The target is a bacterial NlpC/P60 domain-containing protein, possibly a single domain of it: MSFDLYIENAITWAKARVNSPEYAFKCLAFVEDAYEESNNVEIFGGSTAKESADEYNASENAGFPPPGAFVFYDASGTLFNEYKNYGHVGLHIGDGDVVHAWDRIRIDNYLELENLSSAPGWTNPKYIGWAPVERIFAGYRKK

The starting design is a 65-residue minibinder: RRIDVAAFLASVPGGIAEKIPALRKLLEDLRMLIFFVSPEEAEETQEEIDEAERALEELEAEEAQ

The site is built largely from target loops, with a nonpolar, aromatic-rich surface at Leu79, Phe80, Tyr86 and Trp122 and a polar stretch at Ser47 and Thr48. The binder lays helix 2 across the nonpolar surface, while the following loop and the start of helix 3 meet target Ser47. All structures and outcomes here are model predictions, and experiments might show otherwise. Each mutant is made from, and compared with, the best design so far, called the incumbent.

Q: What happens with Leu26Ile and Phe35Met in helix 2, plus Val37Ala in the following loop?

A: The combination is computed to be unfavorable. In the incumbent, Leu26 rests on target Phe80, Phe35 meets target Phe25 and Lys26, and Val37 only grazes the site. The mutant cannot be placed reliably, and no single edit can be blamed.

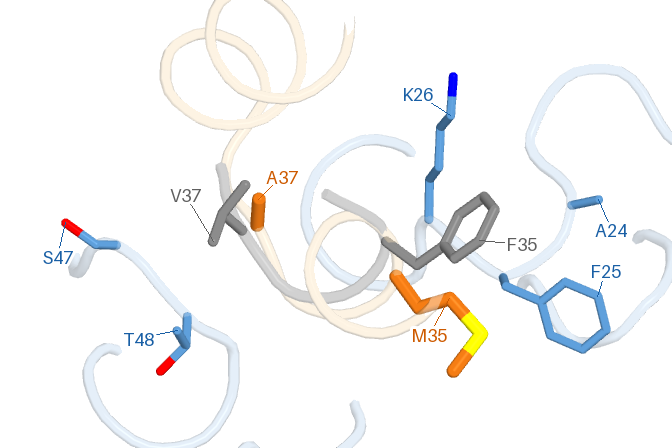
Phe35Met and Val37Ala near target Phe25, Lys26, Ser47 and Thr48, with old side chains gray, new ones orange and target residues blue. Each close-up shows one of several predicted models, with close polar atoms joined by dashes; the text goes by what most predictions agree on, which may be fewer bonds.

Q: How does Ile34Leu, in helix 2, fare?

A: The modelled interaction gets stronger, and this mutant becomes the incumbent. Ile34 has no stable target contact, whereas leucine brushes target Lys26, which binder Phe35 stops touching. These small shifts do not explain the gain.

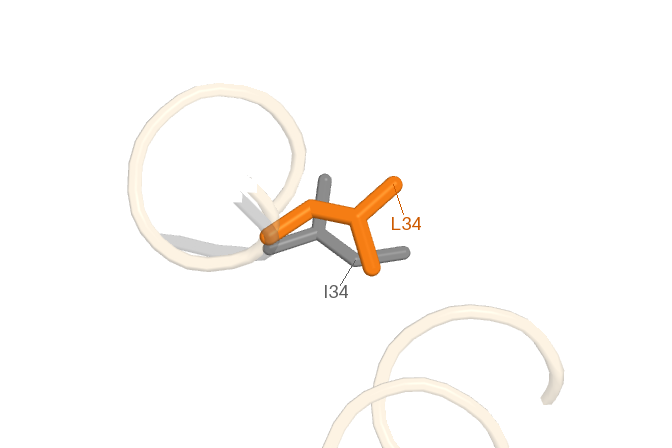
Ile34Leu, with no target residue close enough to draw.

Q: What about Met32Val in helix 2, Val37Thr in the loop and Pro39Ile in helix 3?

A: Together they weaken the modelled interaction. Met32 lies against target Leu79 and Trp122, and Pro39 against target Ala29 and Glu32, but the mutant has no dependable placement. Shorter reach at 32 or an altered backbone at 39 could contribute, though neither edit is isolated.

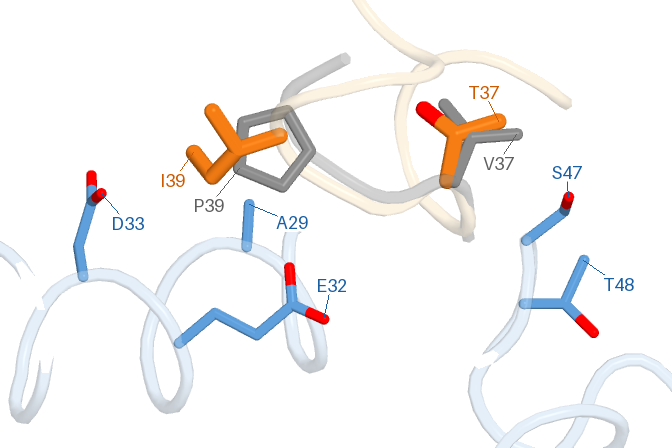
Pro39Ile and Val37Thr near target Ala29, Glu32, Ser47 and Thr48.

Q: Does Glu44Asp, in helix 3, make a difference?

A: It is computed to be about neutral, so the incumbent stays. Neither acid holds a steady contact with the target.

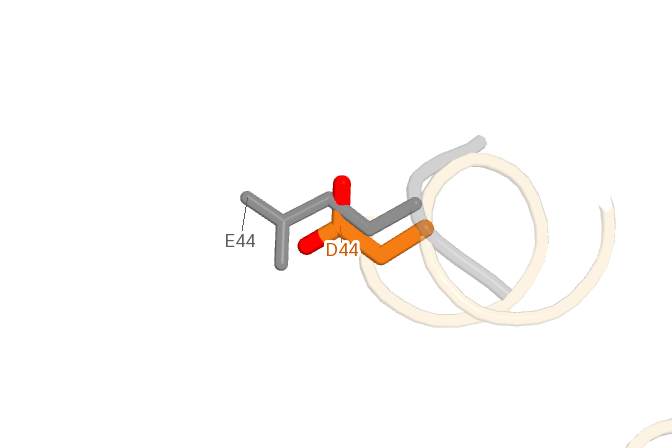
Glu44Asp, with no target residue in drawing range.

Q: What follows from Asp29Glu, in helix 2?

A: The modelled interaction gets weaker. Asp29 sits against target Leu79 and Phe80 and hydrogen-bonds to the latter's backbone. Glutamate keeps the charge but leaves the binding geometry uncertain, suggesting that length matters.

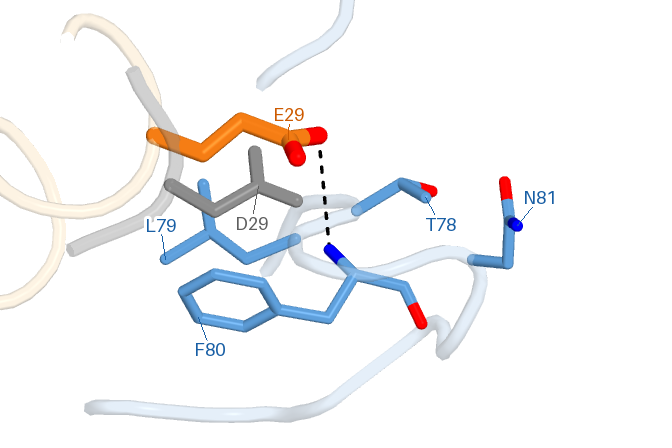
Asp29Glu beside target Leu79, Phe80 and Asn81.

Q: And Asp29Leu at the same position?

A: This edit is computed to be strongly unfavorable, with no reliable placement. Leucine branches like aspartate, but its side chain cannot hydrogen-bond. Both results suggest that the backbone of target Phe80 suits a short, polar partner.

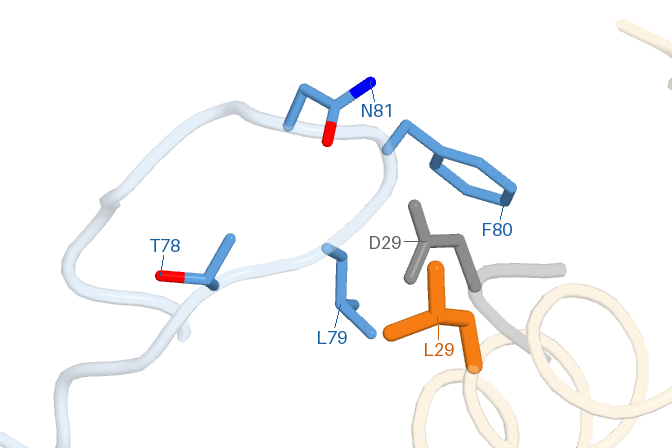
Asp29Leu beside target Leu79, Phe80 and Asn81.

Q: What do Ala6Glu and Leu9Ala in helix 1 do alongside Leu33Tyr in helix 2?

A: The modelled interaction gets much stronger, and all three edits are carried forward. Tyr33 keeps leucine's contacts with target Leu79, Phe80 and Tyr86 and also reaches Thr48, while binder Arg1 now meets target Phe80. A ring with a polar tip plausibly suits this border between aromatic and polar surface. Positions 6 and 9 make no lasting target contact before or after, but they may still share the credit.

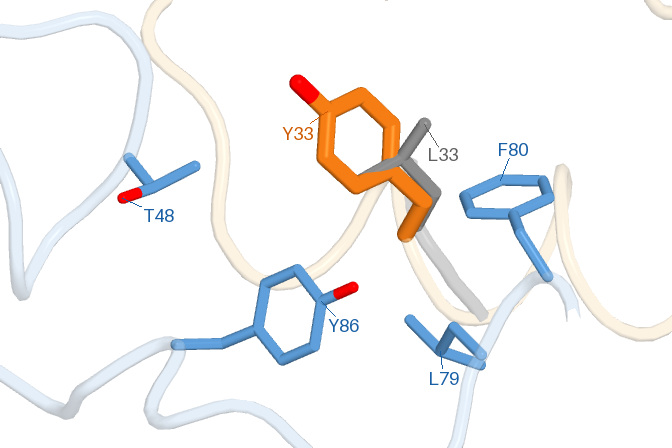
Leu33Tyr among target Thr48, Leu79, Phe80 and Tyr86.

Q: How does Met32Phe, in helix 2, compare?

A: It is computed to be favorable and joins the incumbent. Phenylalanine retains methionine's contacts with target Leu79 and Trp122 and adds Ala119. The broad, rigid ring probably covers this nonpolar patch more fully than a flexible chain does.

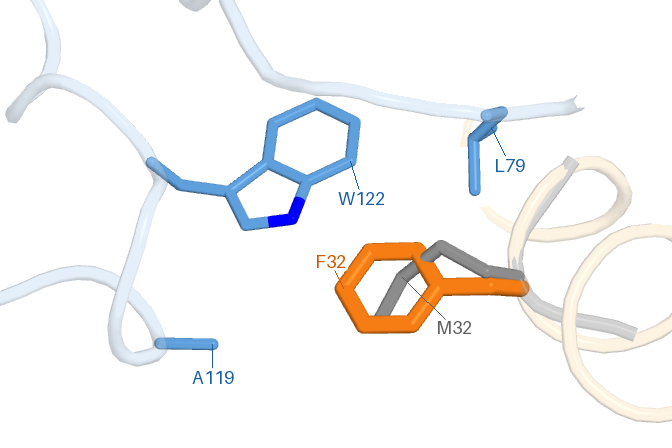
Met32Phe with target Leu79, Ala119 and Trp122.

Q: What happens with Phe36Val at the end of helix 2, plus Val37Ile and Ser38Thr in the loop?

A: The modelled interaction gets much weaker. In the incumbent, Phe36 nestles against target Tyr86 and Trp122, and the backbones of binder residues 36 and 38 hydrogen-bond to those of target Ala49 and Ser47, respectively. The mutant's position is uncertain. Losing the ring or crowding the turn with beta-branched residues could be responsible, but the effects cannot be separated.

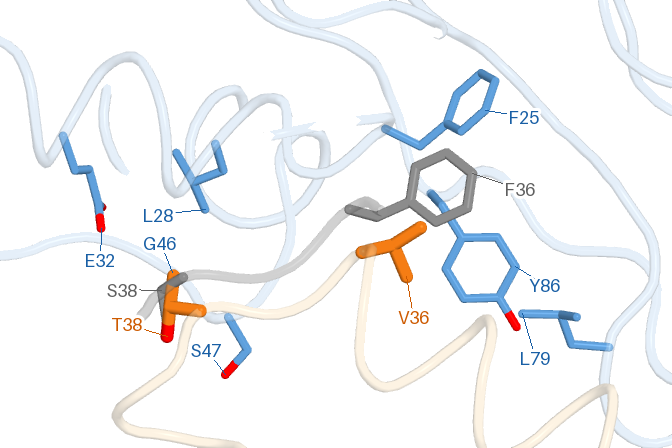
Phe36Val and Ser38Thr near target Phe25, Ser47, Leu79 and Tyr86.

Q: What does Phe36His do on its own?

A: It is computed to be unfavorable. Histidine preserves the contacts with target Ala49, Tyr86 and Trp122 and even adds a hydrogen bond to the backbone of target Gly87. That bond may not repay the cost of taking a polar ring out of water.

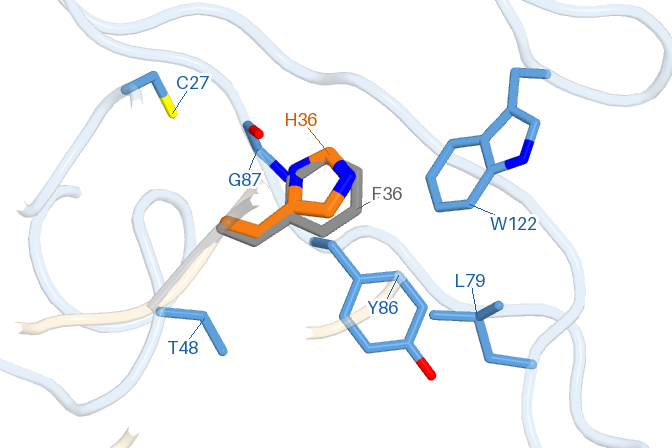
Phe36His among target Tyr86, Gly87 and Trp122.

Q: How does Glu41Asp, in helix 3, turn out?

A: The modelled interaction weakens sharply. Glu41 lies against target Ser47; aspartate keeps that contact and adds a hydrogen bond to it, while binder Phe36 gains contact with target Thr48. These contacts do not account for the loss.

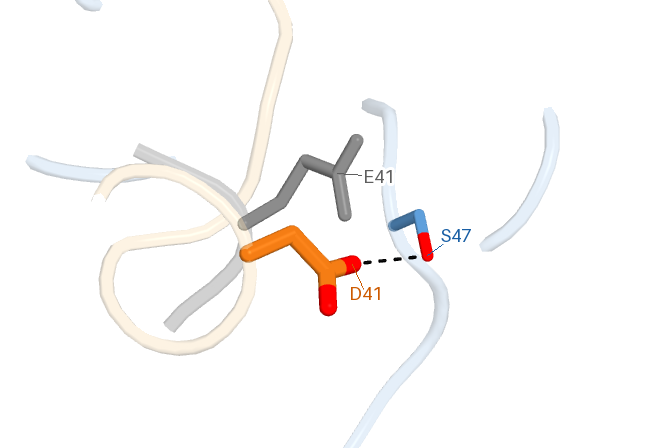
Glu41Asp beside target Ser47.

Q: What is the effect of Leu30Phe, in helix 2?

A: The modelled interaction is essentially unchanged, and Leu30 stays. Either side chain leans on target Phe80, and the larger ring finds no new partner.

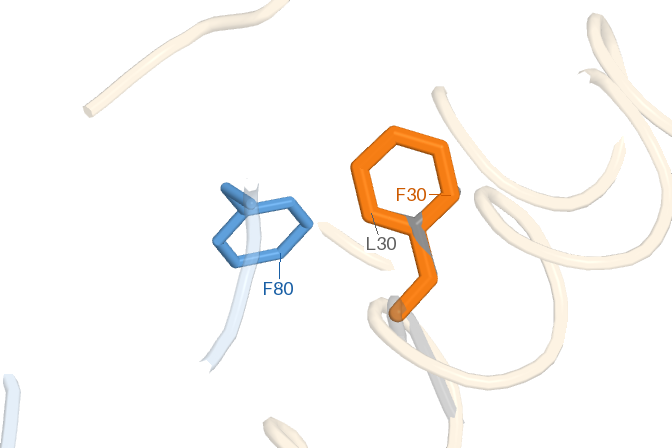
Leu30Phe beside target Phe80.

Q: What about Glu41Leu, back in helix 3?

A: It is computed to be highly unfavorable. Leucine only skims target Ser47. Binder Ser38 settles against that serine, but Tyr33 loses target Thr48 and Pro39 loses target Glu32. Since aspartate also fares poorly, this position may need both glutamate's length and its polar end.

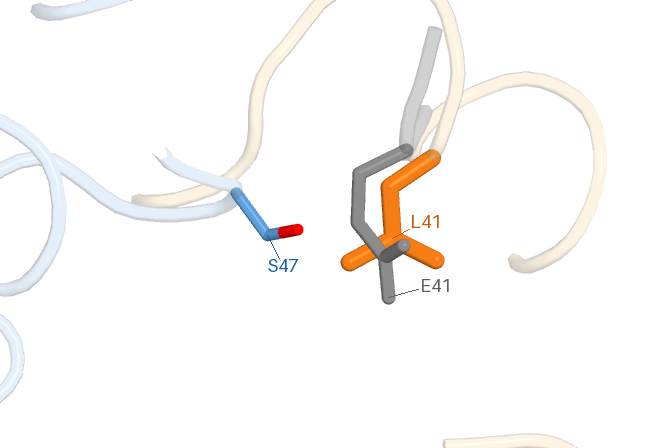
Glu41Leu beside target Ser47.

Q: How does Phe36Tyr, in helix 2, fare?

A: The modelled interaction gets far weaker, and the mutant cannot be positioned with confidence. The space by target Tyr86 and Trp122 may not accommodate an added hydroxyl. Together with the histidine result, this suggests a snug pocket that prefers a nonpolar ring.

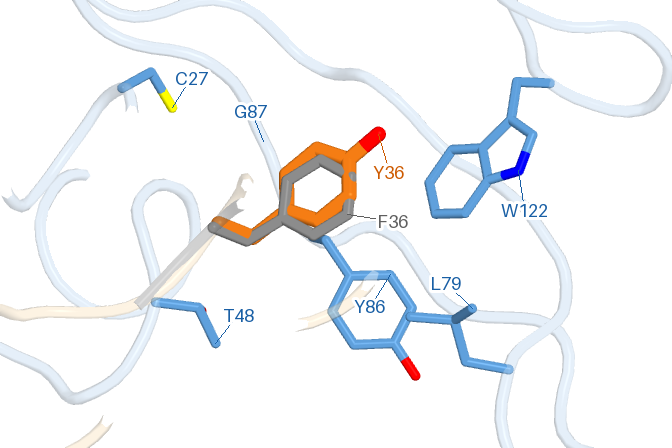
Phe36Tyr among target Tyr86, Gly87 and Trp122.

Q: What does the same exchange do one helical turn earlier, as Phe32Tyr?

A: It is computed to be roughly neutral, so Phe32 remains. Tyrosine holds on to target Leu79 and Trp122 but not Ala119, which implies that the Ala119 contact is dispensable.

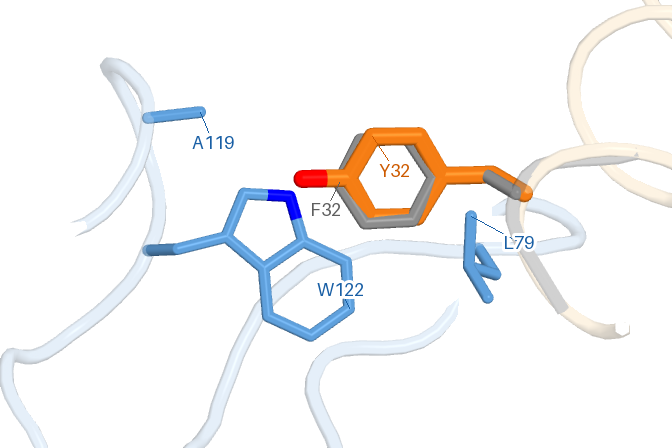
Phe32Tyr with target Leu79, Ala119 and Trp122.

Q: And Phe32Gln?

A: This edit is computed to be unfavorable. Like tyrosine, glutamine touches target Leu79 and Trp122 and loses Ala119. The difference therefore probably lies in chemistry, with a flexible amide matching this nonpolar surface less well than a ring.

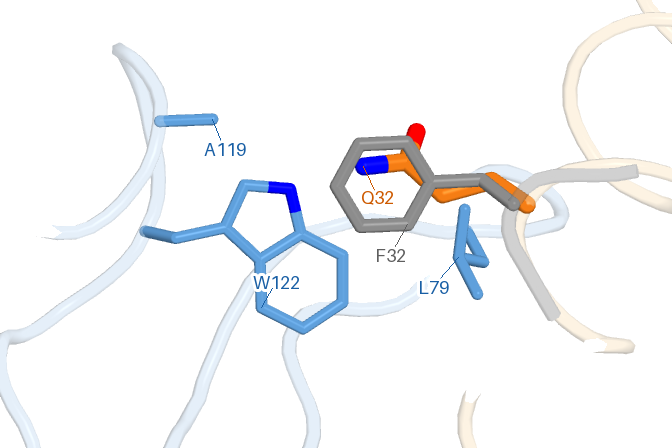
Phe32Gln with target Leu79, Ala119 and Trp122.

The best design overall carries Ala6Glu, Leu9Ala, Met32Phe, Leu33Tyr and Ile34Leu: RRIDVEAFAASVPGGIAEKIPALRKLLEDLRFYLFFVSPEEAEETQEEIDEAERALEELEAEEAQ

Its modelled interaction is much stronger than that of the starting design, and its interface is predicted with confidence.

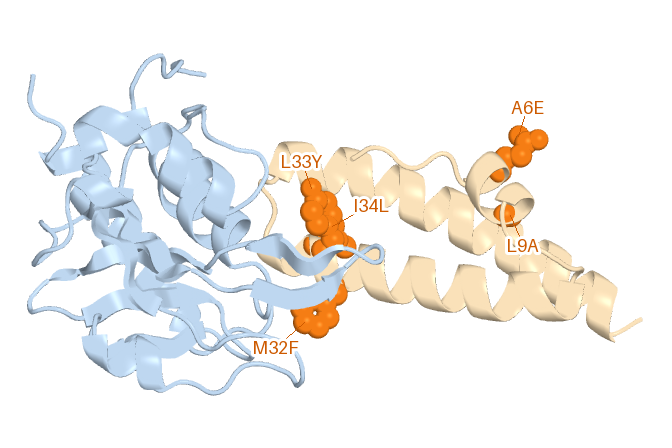
The final complex, with the target pale blue, the binder pale orange and side chains that differ from the start as orange spheres.

Against this target, the predictions favor a binder whose helix 2 presents aromatic rings: phenylalanine or tyrosine at 32 for target Leu79 and Trp122, and phenylalanine at 36 for target Tyr86 and Trp122. Tyr33 spans target Thr48 and the aromatic surface, although its benefit is seen only alongside the helix 1 edits. Nonpolar residues at 26 and 30 cover target Phe80, and a short aspartate at 29 bonds to its backbone. Leucine is preferred to isoleucine at 34, for unclear reasons.

The backbones of binder residues 35, 36 and 38 hydrogen-bond to target Cys27, Ala49 and Ser47, respectively, and glutamate is favored at 41 beside that serine. Binder Glu40 sits near the like charges of target Glu32, Glu36 and Glu42, a possible repulsion that no mutant tests.

The predictions argue against a longer or nonpolar side chain at 29, glutamine at 32, polar rings at 36, and a shorter or nonpolar residue at 41. An added hydrogen bond, as at 36 or 41, does not by itself bring a stronger predicted interaction.